# Interface chemistry of a minibinder against a Weissella amidase

The target is a permuted papain-like amidase of the YaeF/Yiix C92 family, from Weissella.

Target sequence: MQLQTGDLIFVGVTDTDDFSRRIAASTHRQAAIDYTHIGLVEKTTDTLFVLHASPETGSTREPLATFLNRQTGVADVYRPTISNAPWPAILQNAKAMLGQPYNWSFIKSRPGYYCSEYIMNAFQPAQIFTEAPMTFGPNNSILPGWLDYYADLGLTVPNGEPGTNPNGLANSPHLDYLGHLNDVNAVDAW

Starting binder sequence: MFEFFFMSFFAHMLQLGKSMKNSGLDKDEELKKLYEELEKSFRALLDVLEKDDDDDEEEEEEQEKEFGEAMYKFMKKYREYSEEFRKR

A model of the two together, with the target as the first chain:
Amino acid sequence: MQLQTGDLIFVGVTDTDDFSRRIAASTHRQAAIDYTHIGLVEKTTDTLFVLHASPETGSTREPLATFLNRQTGVADVYRPTISNAPWPAILQNAKAMLGQPYNWSFIKSRPGYYCSEYIMNAFQPAQIFTEAPMTFGPNNSILPGWLDYYADLGLTVPNGEPGTNPNGLANSPHLDYLGHLNDVNAVDAW
Amino acid sequence: MFEFFFMSFFAHMLQLGKSMKNSGLDKDEELKKLYEELEKSFRALLDVLEKDDDDDEEEEEEQEKEFGEAMYKFMKKYREYSEEFRKR
């Protein structure tokens, strides 16, 4: 598989270790892979980079090999299917958001970015992603832990407010699934 | 019942140990202690998730409260760890 600018790397949990198995069993999911993180590929003349936002790094641009070394599980590649995609504008948006902290509030008007928020904001010129009402418990209730979490932040739980997550972005009809990255050691040959 | 942001936080635990080793921070005793506390809170959260699935509504409400409390503790520790990690 040959990566190009605009490709999206979705990180998923399919590891056979104890934590991965416990998570899969607990979520009762029908999807083949639960995605937990996402990054945007930029290909330069000599290097593949990933632009993304994570709790540990904030919003950052790093070599693909460095990005993959931080991940466990699988890395799935999706390619936007947009004719005449405005890649310069998308990359300009992504780079303008670098160096910010992670958005622990999940409220998009607050400083910083969470992982899918970063990607959706970068792709604003292309309009290929949709938001969904955030949920914080079953049947539109709010679990007490979320009440405590947001109280610590001095905020109200943003129940029903627009948000995103990696699985929601993967469901975009404007993405083609290209496959798994099969060999981390071959990353530099891409 | 826990779906919107849930998987992102669980999977980040799988990454944290690898990230610490790759950065050489596993020799930082203060950060290592914070990681051990975070891992303990995550295992406690997983224990709550693995309790028997019972259709009793009363038991289900108690499980939701117990999950919420464990999730809050985990999220708080994860934020603390992440903020300290970035200082290094």
């Amino acid at each position: 598989m040959q990566l190009q600018t605009g490709d999206l790397i979705f990180v998923g949990v399919t590891d056979t270790d104890d934590f991965s198995r416990r998570i899969a069993a607990s979520t009762h999911r029908q999807a083949a892979i639960d995605y937990t993180h996402i990054g945007l590929v930029e290909k330069t003349t000599d290097t593949l980079f990933v632009l993304h936002a994570s709790p540990e790094t904030g919003s950052t641009r790093e070599p693909l090999a460095t990005f993959l070394n931080r991940q466990t599980g699988v890395a799935d590649v999706y390619r936007p299917t947009i004719s005449n995609a405005p890649w310069p504008a998308i990359l300009q948006n992504a780079k303008a958001m670098l160096g910010q902290p992670y958005n622990w509030s999940f409220i998009k008007s607050r400083p910083g970015y969470y992982c899918s928020e970063y990607i959706m904001n970068a792709f604003q010129p292309a309009q290929i992603f949709t938001e969904a009402p955030m949920t914080f418990g079953p049947n539109n209730s709010i679990l007490p832990g979320w009440l405590d979490y947001y109280a610590d932040l001095g905020l109200t739980v943003p129940n029903g407010e627009p948000g995103t997550n990696p699985n929601g972005l993967a469901n975009s009809p404007h993405l083609d699934y290209l496959g798994h990255l099969n060999d981390v050691n071959a990353v530099d040959a891409w | 019942m826990f779906e919107f942001f849930f998987m992102s936080f669980f999977a980040h635990m799988l990454q944290l140990g690898k990230s610490m080793k790759n950065s050489g921070l596993d020799k930082d005793e203060e950060l290592k202690k914070l990681y051990e506390e975070l891992e303990k809170s995550f295992r406690a959260l997983l224990d709550v998730l693995e309790k028997d699935d019972d259709d009793d509504e009363e038991e289900e409400e108690e499980q939701e409260k117990e999950f919420g409390e464990a999730m809050y503790k985990f999220m708080k520790k994860y934020r603390e760890y992440s903020e300290e990690f970035r200082k290094r």

All structures and outcomes described here are predictions from a structural model, plausible but untested by experiment.

## The faces of the three helices

The first variant, G68L/R79Y/S82M, is predicted to bind far worse than the starting design. All three replacements enlarge or reshape side chains on binder helix 3. Leu68 reaches target Gly137 and Leu143, whereas glycine only grazed Gly145. Tyr79 keeps the contact with target Trp104 and adds Leu153, and Met82 exchanges target Pro55 for Glu56 and Trp104. Despite this new packing, the binder shifts and its Phe4 loses a backbone hydrogen bond to target Asn165. The added bulk may fit only at a cost elsewhere.

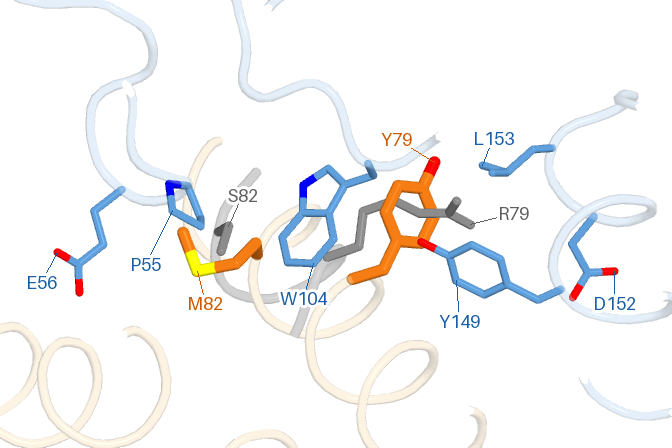
R79Y/S82M near target Pro55, Glu56, Trp104 and Leu153, with old side chains in gray, new ones in orange and target residues in blue. Each close-up shows one of several predicted models, with close polar atoms joined by dashes; a bond that most other predictions lack is treated as absent in the text.

With S8E/M71F, predicted affinity is essentially unchanged, and the starting design is retained. In helix 1, Glu8 rests against target Thr36, which serine only brushed. In helix 3, Phe71 covers target Gly145 and Trp146 just as methionine did. The largely preserved contacts are consistent with the neutral result.

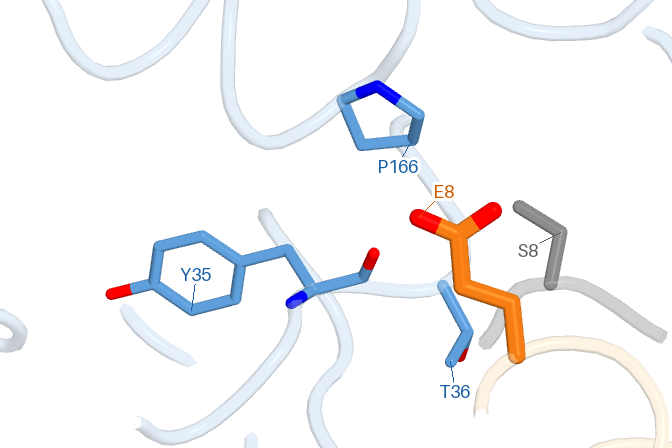
S8E beside target Tyr35, Thr36 and Pro166.

R43I/D47E/F85K also leaves the modelled interaction about as strong as before and is not kept. In helix 2, Ile43 lies against target Phe19 and Arg22, removing a positive charge that sat close to that arginine. Glu47, however, gives up the salt bridge that aspartate made with the same residue. In helix 3, Lys85 loses the contact with target Glu56, and the binder moves. Relief of repulsion and loss of attraction may roughly cancel.

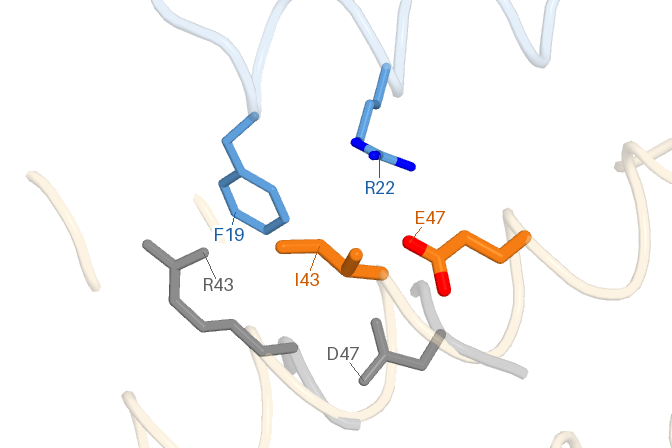
R43I/D47E near target Phe19 and Arg22, with the old binder superimposed on the new pose.

## The start of helix 1 and the length of helix 3

Predicted affinity increases with F5D/F10K/R79K, which becomes the best design so far. In the binder's N-terminal loop, Phe5 lay against target Phe106, Met134 and Phe136, whereas Asp5 sits near the like-charged target Asp34. Lys10 in helix 1 loses the packing on target Ile23, and Lys79 stays against target Trp104. These local changes do not explain the gain. The binder does settle differently, bringing its Phe2 onto target Phe106 and giving its Ser8 a backbone hydrogen bond to target Asp34, so the benefit may come from the new placement.

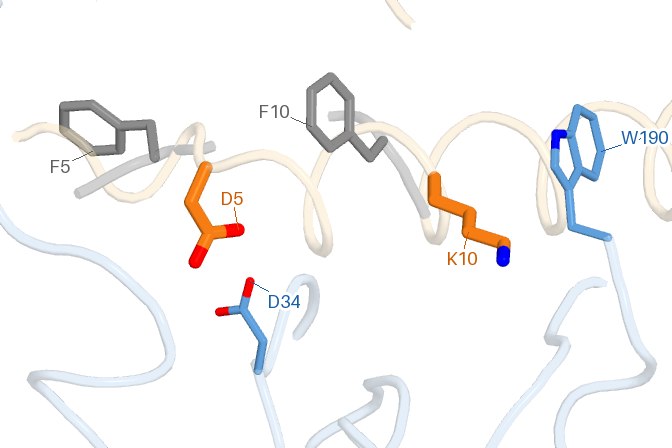
F5D/F10K with target Asp34 and Trp190, the old binder overlaid on the new pose.

On this background, M7F/M71F/R86K weakens the modelled interaction. Phe7 in helix 1 reaches target Asp15, Arg29 and Asp34, where methionine only skimmed Asp34, and Phe71 again keeps target Gly145 and Trp146. Near the end of helix 3, Arg86 formed hydrogen bonds to the backbone of target Thr57, Gly99 and Gln100. Lys86 loses these, along with the contact with target Pro101. A guanidinium group can span several carbonyls more readily than an amine, which is a plausible cause, although this variant does not isolate it.

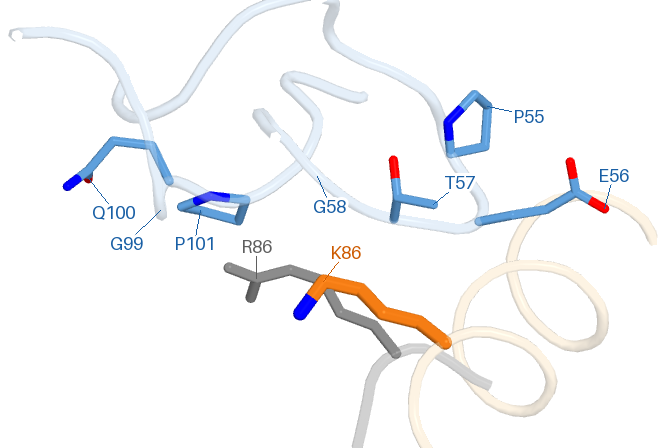
R86K among target Glu56, Thr57, Gly58, Gly99, Gln100 and Pro101.

The variant M7L/K10Y/K79R is predicted to bind worse than the best design so far. Leu7 gains packing against target Val13, Ser20, Ile23 and Asp34. Tyr10 meets target Phe19 and Ile23, where lysine had no stable partner, and Arg79 remains on target Trp104. Binder Ser8 loses its backbone hydrogen bond to target Asp34, but other hydrogen bonds appear, so the contacts offer no clear account of the decline.

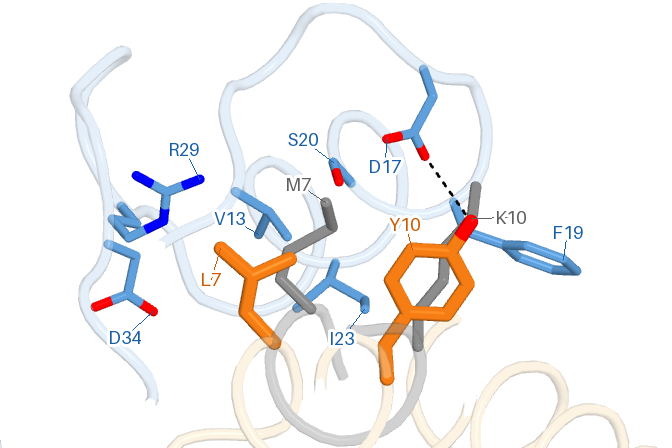
M7L/K10Y near target Val13, Phe19, Ser20, Ile23 and Asp34.

For F42D/M71Y/E83L, predicted affinity decreases sharply. Binder position 42 in helix 2 has no lasting target contact before or after, and position 83 in helix 3 only grazes target Trp104 in either form. Tyr71 keeps target Trp146 but loses Gly145, and the binder shifts. The ring may fit poorly there, and a charge in place of the hydrophobic Phe42 could also disturb the binder's own packing.

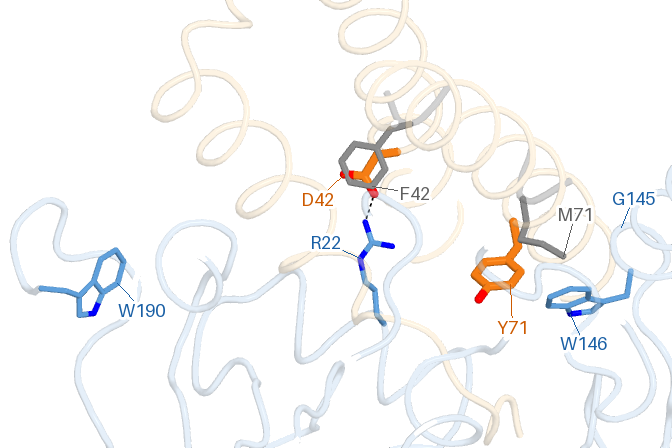
M71Y/F42D with target Arg22, Gly145, Trp146 and Trp190.

The single replacement F85D makes the modelled interaction stronger and is carried forward. Binder Phe85 lay against target Glu56, while Asp85 has no stable partner, so no new local contact accounts for the gain. At the other end of the chain, however, binder Phe4 gains a backbone hydrogen bond to target Thr135 and packing against target Gly137 and Leu143. The effect is probably indirect. Removing the ring may not be sufficient, since the earlier variant containing F85K brought no net gain.

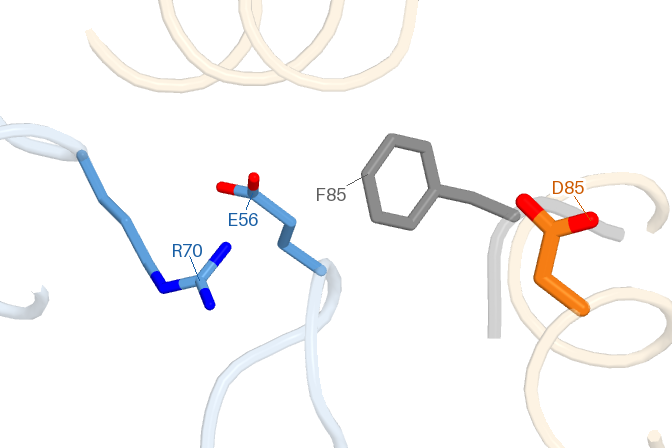
F85D with target Glu56 and Arg70.

## The N-terminal loop and the surface around target Leu143

Made alone on the new best design, M71F greatly decreases predicted affinity. Binder Met71 lies across target Gly145 and Trp146, whereas Phe71 now touches only Trp146. A flexible methionine may follow the exposed backbone at glycine better than a rigid ring can. The penalty seems to depend on context: phenylalanine kept that contact in the earlier neutral and less damaging variants, while tyrosine lost it in one that fared far worse.

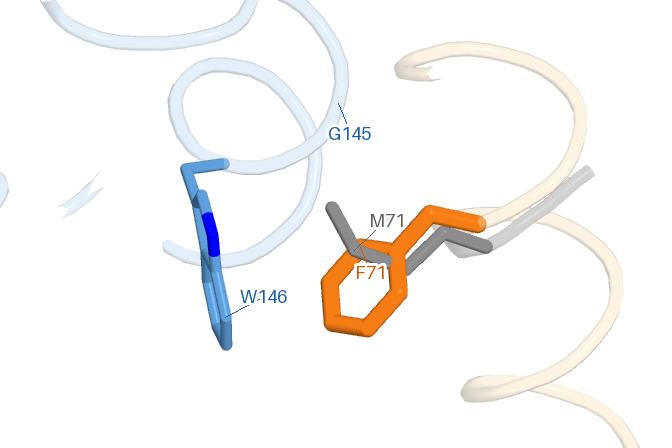
M71F against target Gly145 and Trp146.

The modelled interaction gets much weaker with F4K. In the binder's loop, Phe4 packs against target Phe136, Gly137, Pro138 and Leu143 while its backbone pairs with target Thr135. Lys4 scarcely reaches that threonine, the binder shifts, and the nearby binder Phe2 loses its own backbone pairing and packing. The ring thus appears to anchor the loop on a nonpolar patch that offers little to a charged side chain.

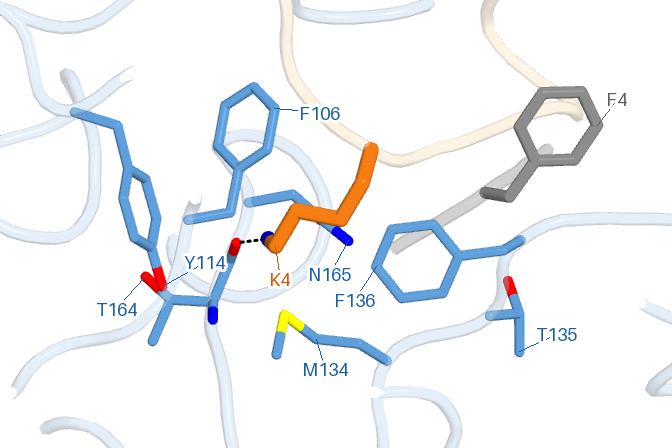
F4K near target Met134, Thr135 and Phe136, with the old binder superimposed on the new pose.

F2K/F67H is likewise predicted to bind far worse. Binder Phe2 rested on target Tyr114 and Met134 and shared a backbone hydrogen bond with target Thr135, while Phe67 in helix 3 covered target Leu143. Neither of the more polar replacements holds a steady contact. The binder moves, and its Asp5 loses a salt bridge that it makes with target Arg29 in the best design so far. Lost hydrophobic packing is the likely cause, though the share of each position is unknown.

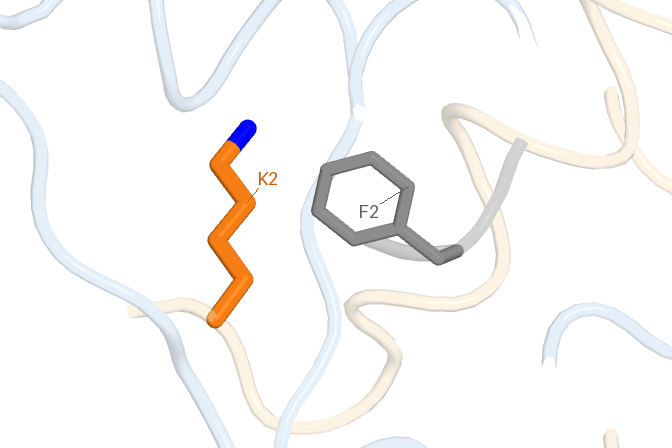
F2K with the old binder overlaid on the new pose and no target residue near enough to be drawn.

Predicted affinity decreases steeply with F4Q/S8L/D47A. Like lysine before it, Gln4 keeps only a marginal contact with target Thr135, and binder Phe2 again loses its hold as the pose changes. Leu8 trades a hydrogen bond to target Asp34 for packing on target Met134, and Ala47 cannot form the salt bridge to target Arg22. All three may contribute, but the resemblance to F4K suggests that even an uncharged polar residue is a poor substitute for the ring.

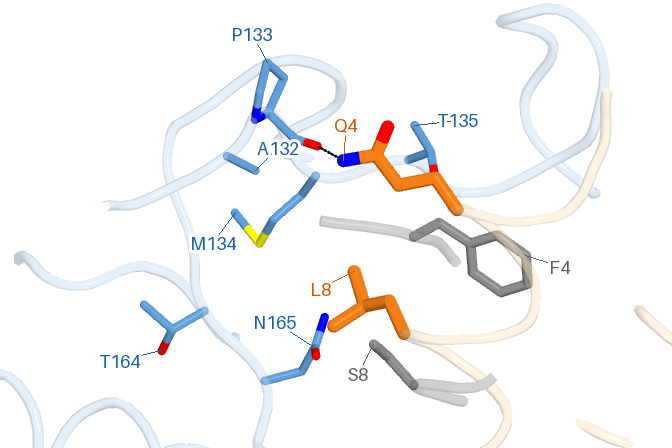
F4Q/S8L near target Met134, Thr135 and Asn165, with the old binder superimposed on the new pose.

## The charged contacts of helices 2 and 3

The variant D47E/E50G/Y72R is predicted to bind much worse. In the best design so far, binder Asp47 and Glu50 both form salt bridges with target Arg22. Binder Tyr72 lies along target Gly145, Asp148, Tyr149 and Asp152, forming a hydrogen bond with the last. The variant cannot be placed reliably on the target, so its contacts are unknown. Glycine removes a charge and tends to destabilize helices, and arginine lacks the aromatic ring, so two separate patches may be compromised at once.

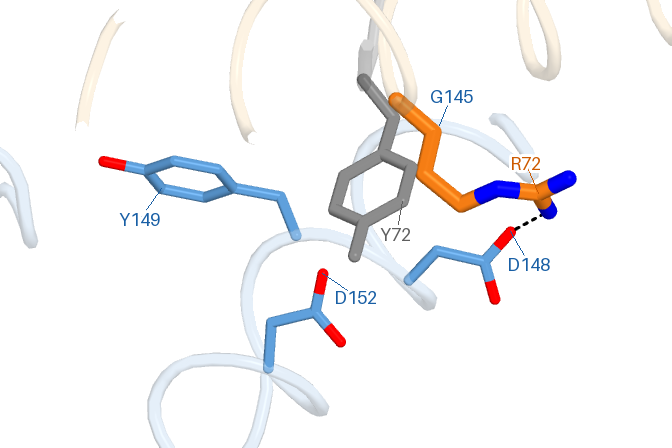
Y72R with target Gly145, Asp148, Tyr149 and Asp152.

## The target-facing side of helix 1

F9E leaves the modelled interaction far weaker. Binder Phe9 packs against Trp190 at the target's C-terminus, while Glu9 finds no stable partner, and the adjacent binder Lys10 also loses that tryptophan. A carboxylate presumably suits this aromatic environment poorly, although an effect on the binder's own packing is also possible.

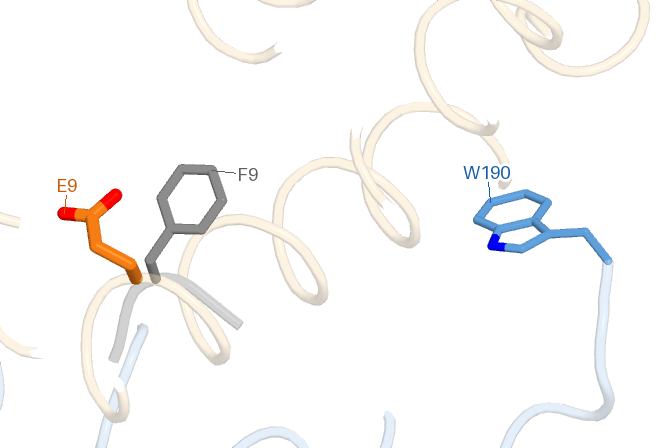
F9E beside target Trp190.

With M7L/Q15R, predicted affinity increases, and both replacements are carried forward. Leu7 keeps methionine's contacts with target Ser20, Ile23, Ala24 and Arg29 and exchanges Asp34 for Asp15. Arg15 retains glutamine's hydrogen bond to target Gln71 and loses the one to the backbone of target Thr72, but it reaches target Thr36 and His37 and forms a hydrogen bond with the histidine. That longer reach may explain the gain, particularly as M7L appeared earlier in a weaker variant, though neither replacement is tested alone. Binder Phe9 leaves target Trp190 here, so that contact by itself is unlikely to explain the cost of F9E.

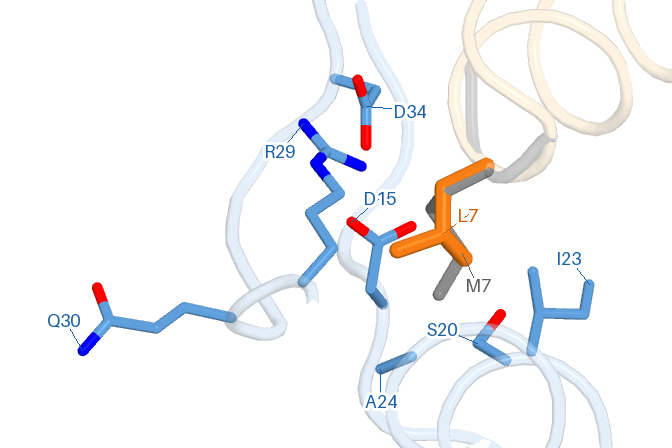
M7L among target Asp15, Ser20, Ile23, Ala24, Arg29 and Asp34.

Against this new best design, L7Y/A11G/K79R is predicted to bind far worse. Tyr7 leaves target Asp15 and Ser20 for Ala31 and Asp34, and Gly11 loses the close packing that alanine's methyl group made with target Val13. Binder Lys10 also parts from target Ser20 and Trp190. Arg79 adds target Tyr149 and Leu153 to its contact with Trp104, without rescuing the variant. A bulky ring and a flexible glycine one turn apart may unsettle helix 1.

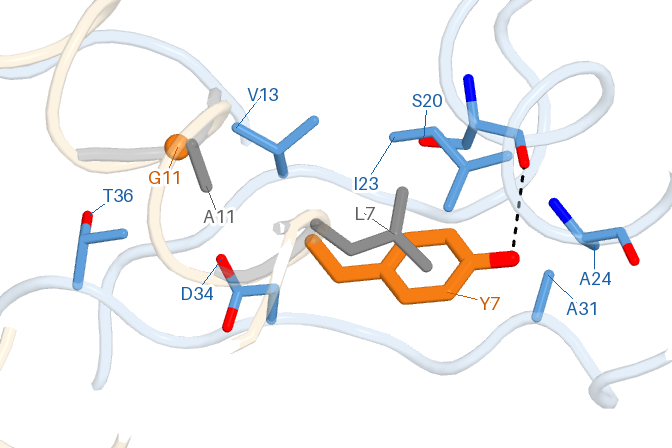
L7Y/A11G near target Val13, Ser20, Ile23, Ala31 and Asp34.

## The interface as a whole

The best design overall carries F5D/M7L/F10K/Q15R/R79K/F85D and is predicted to bind far better than the starting design, with a confidently modelled interface.

Final binder sequence: MFEFDFLSFKAHMLRLGKSMKNSGLDKDEELKKLYEELEKSFRALLDVLEKDDDDDEEEEEEQEKEFGEAMYKFMKKYKEYSEEDRKR

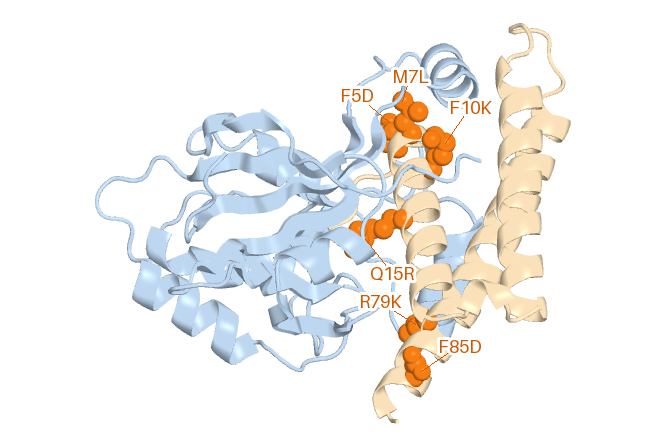
The final complex, with the target in pale blue, the binder in pale orange and the side chains that differ from the start as orange spheres.

The predictions favor a binder whose N-terminal loop pairs its backbone with target Thr135, supported by phenylalanine at position 4 and probably at position 2. In helix 1 they favor Phe9, a medium-sized aliphatic residue at position 7 against target Ile23 and Ala24, alanine at 11 against target Val13, and a long hydrogen-bond donor at 15 reaching target His37 and Gln71. In helix 2, the best design keeps Asp47 and Glu50 around target Arg22. In helix 3, it keeps Phe67 on target Leu143, the flexible Met71 across target Gly145 and Trp146, Tyr72 beside target Asp152, and arginine at 86. The evidence is most direct for binder Phe4, Phe9, Met71 and Asp85, whose positions are each tested by a single replacement.

The predictions disfavor polar replacements for binder Phe4 and Phe9, and probably for Phe2 and Phe67, as well as a ring at position 71 in the improved designs. Variants that introduce glycine into a helix or restore arginine at 79 also fare poorly, though always alongside other changes. More hydrophobic packing is not a general remedy: the favored design has charged residues in place of phenylalanine at binder positions 5, 10 and 85, and several variants that add local contacts have lower predicted affinity.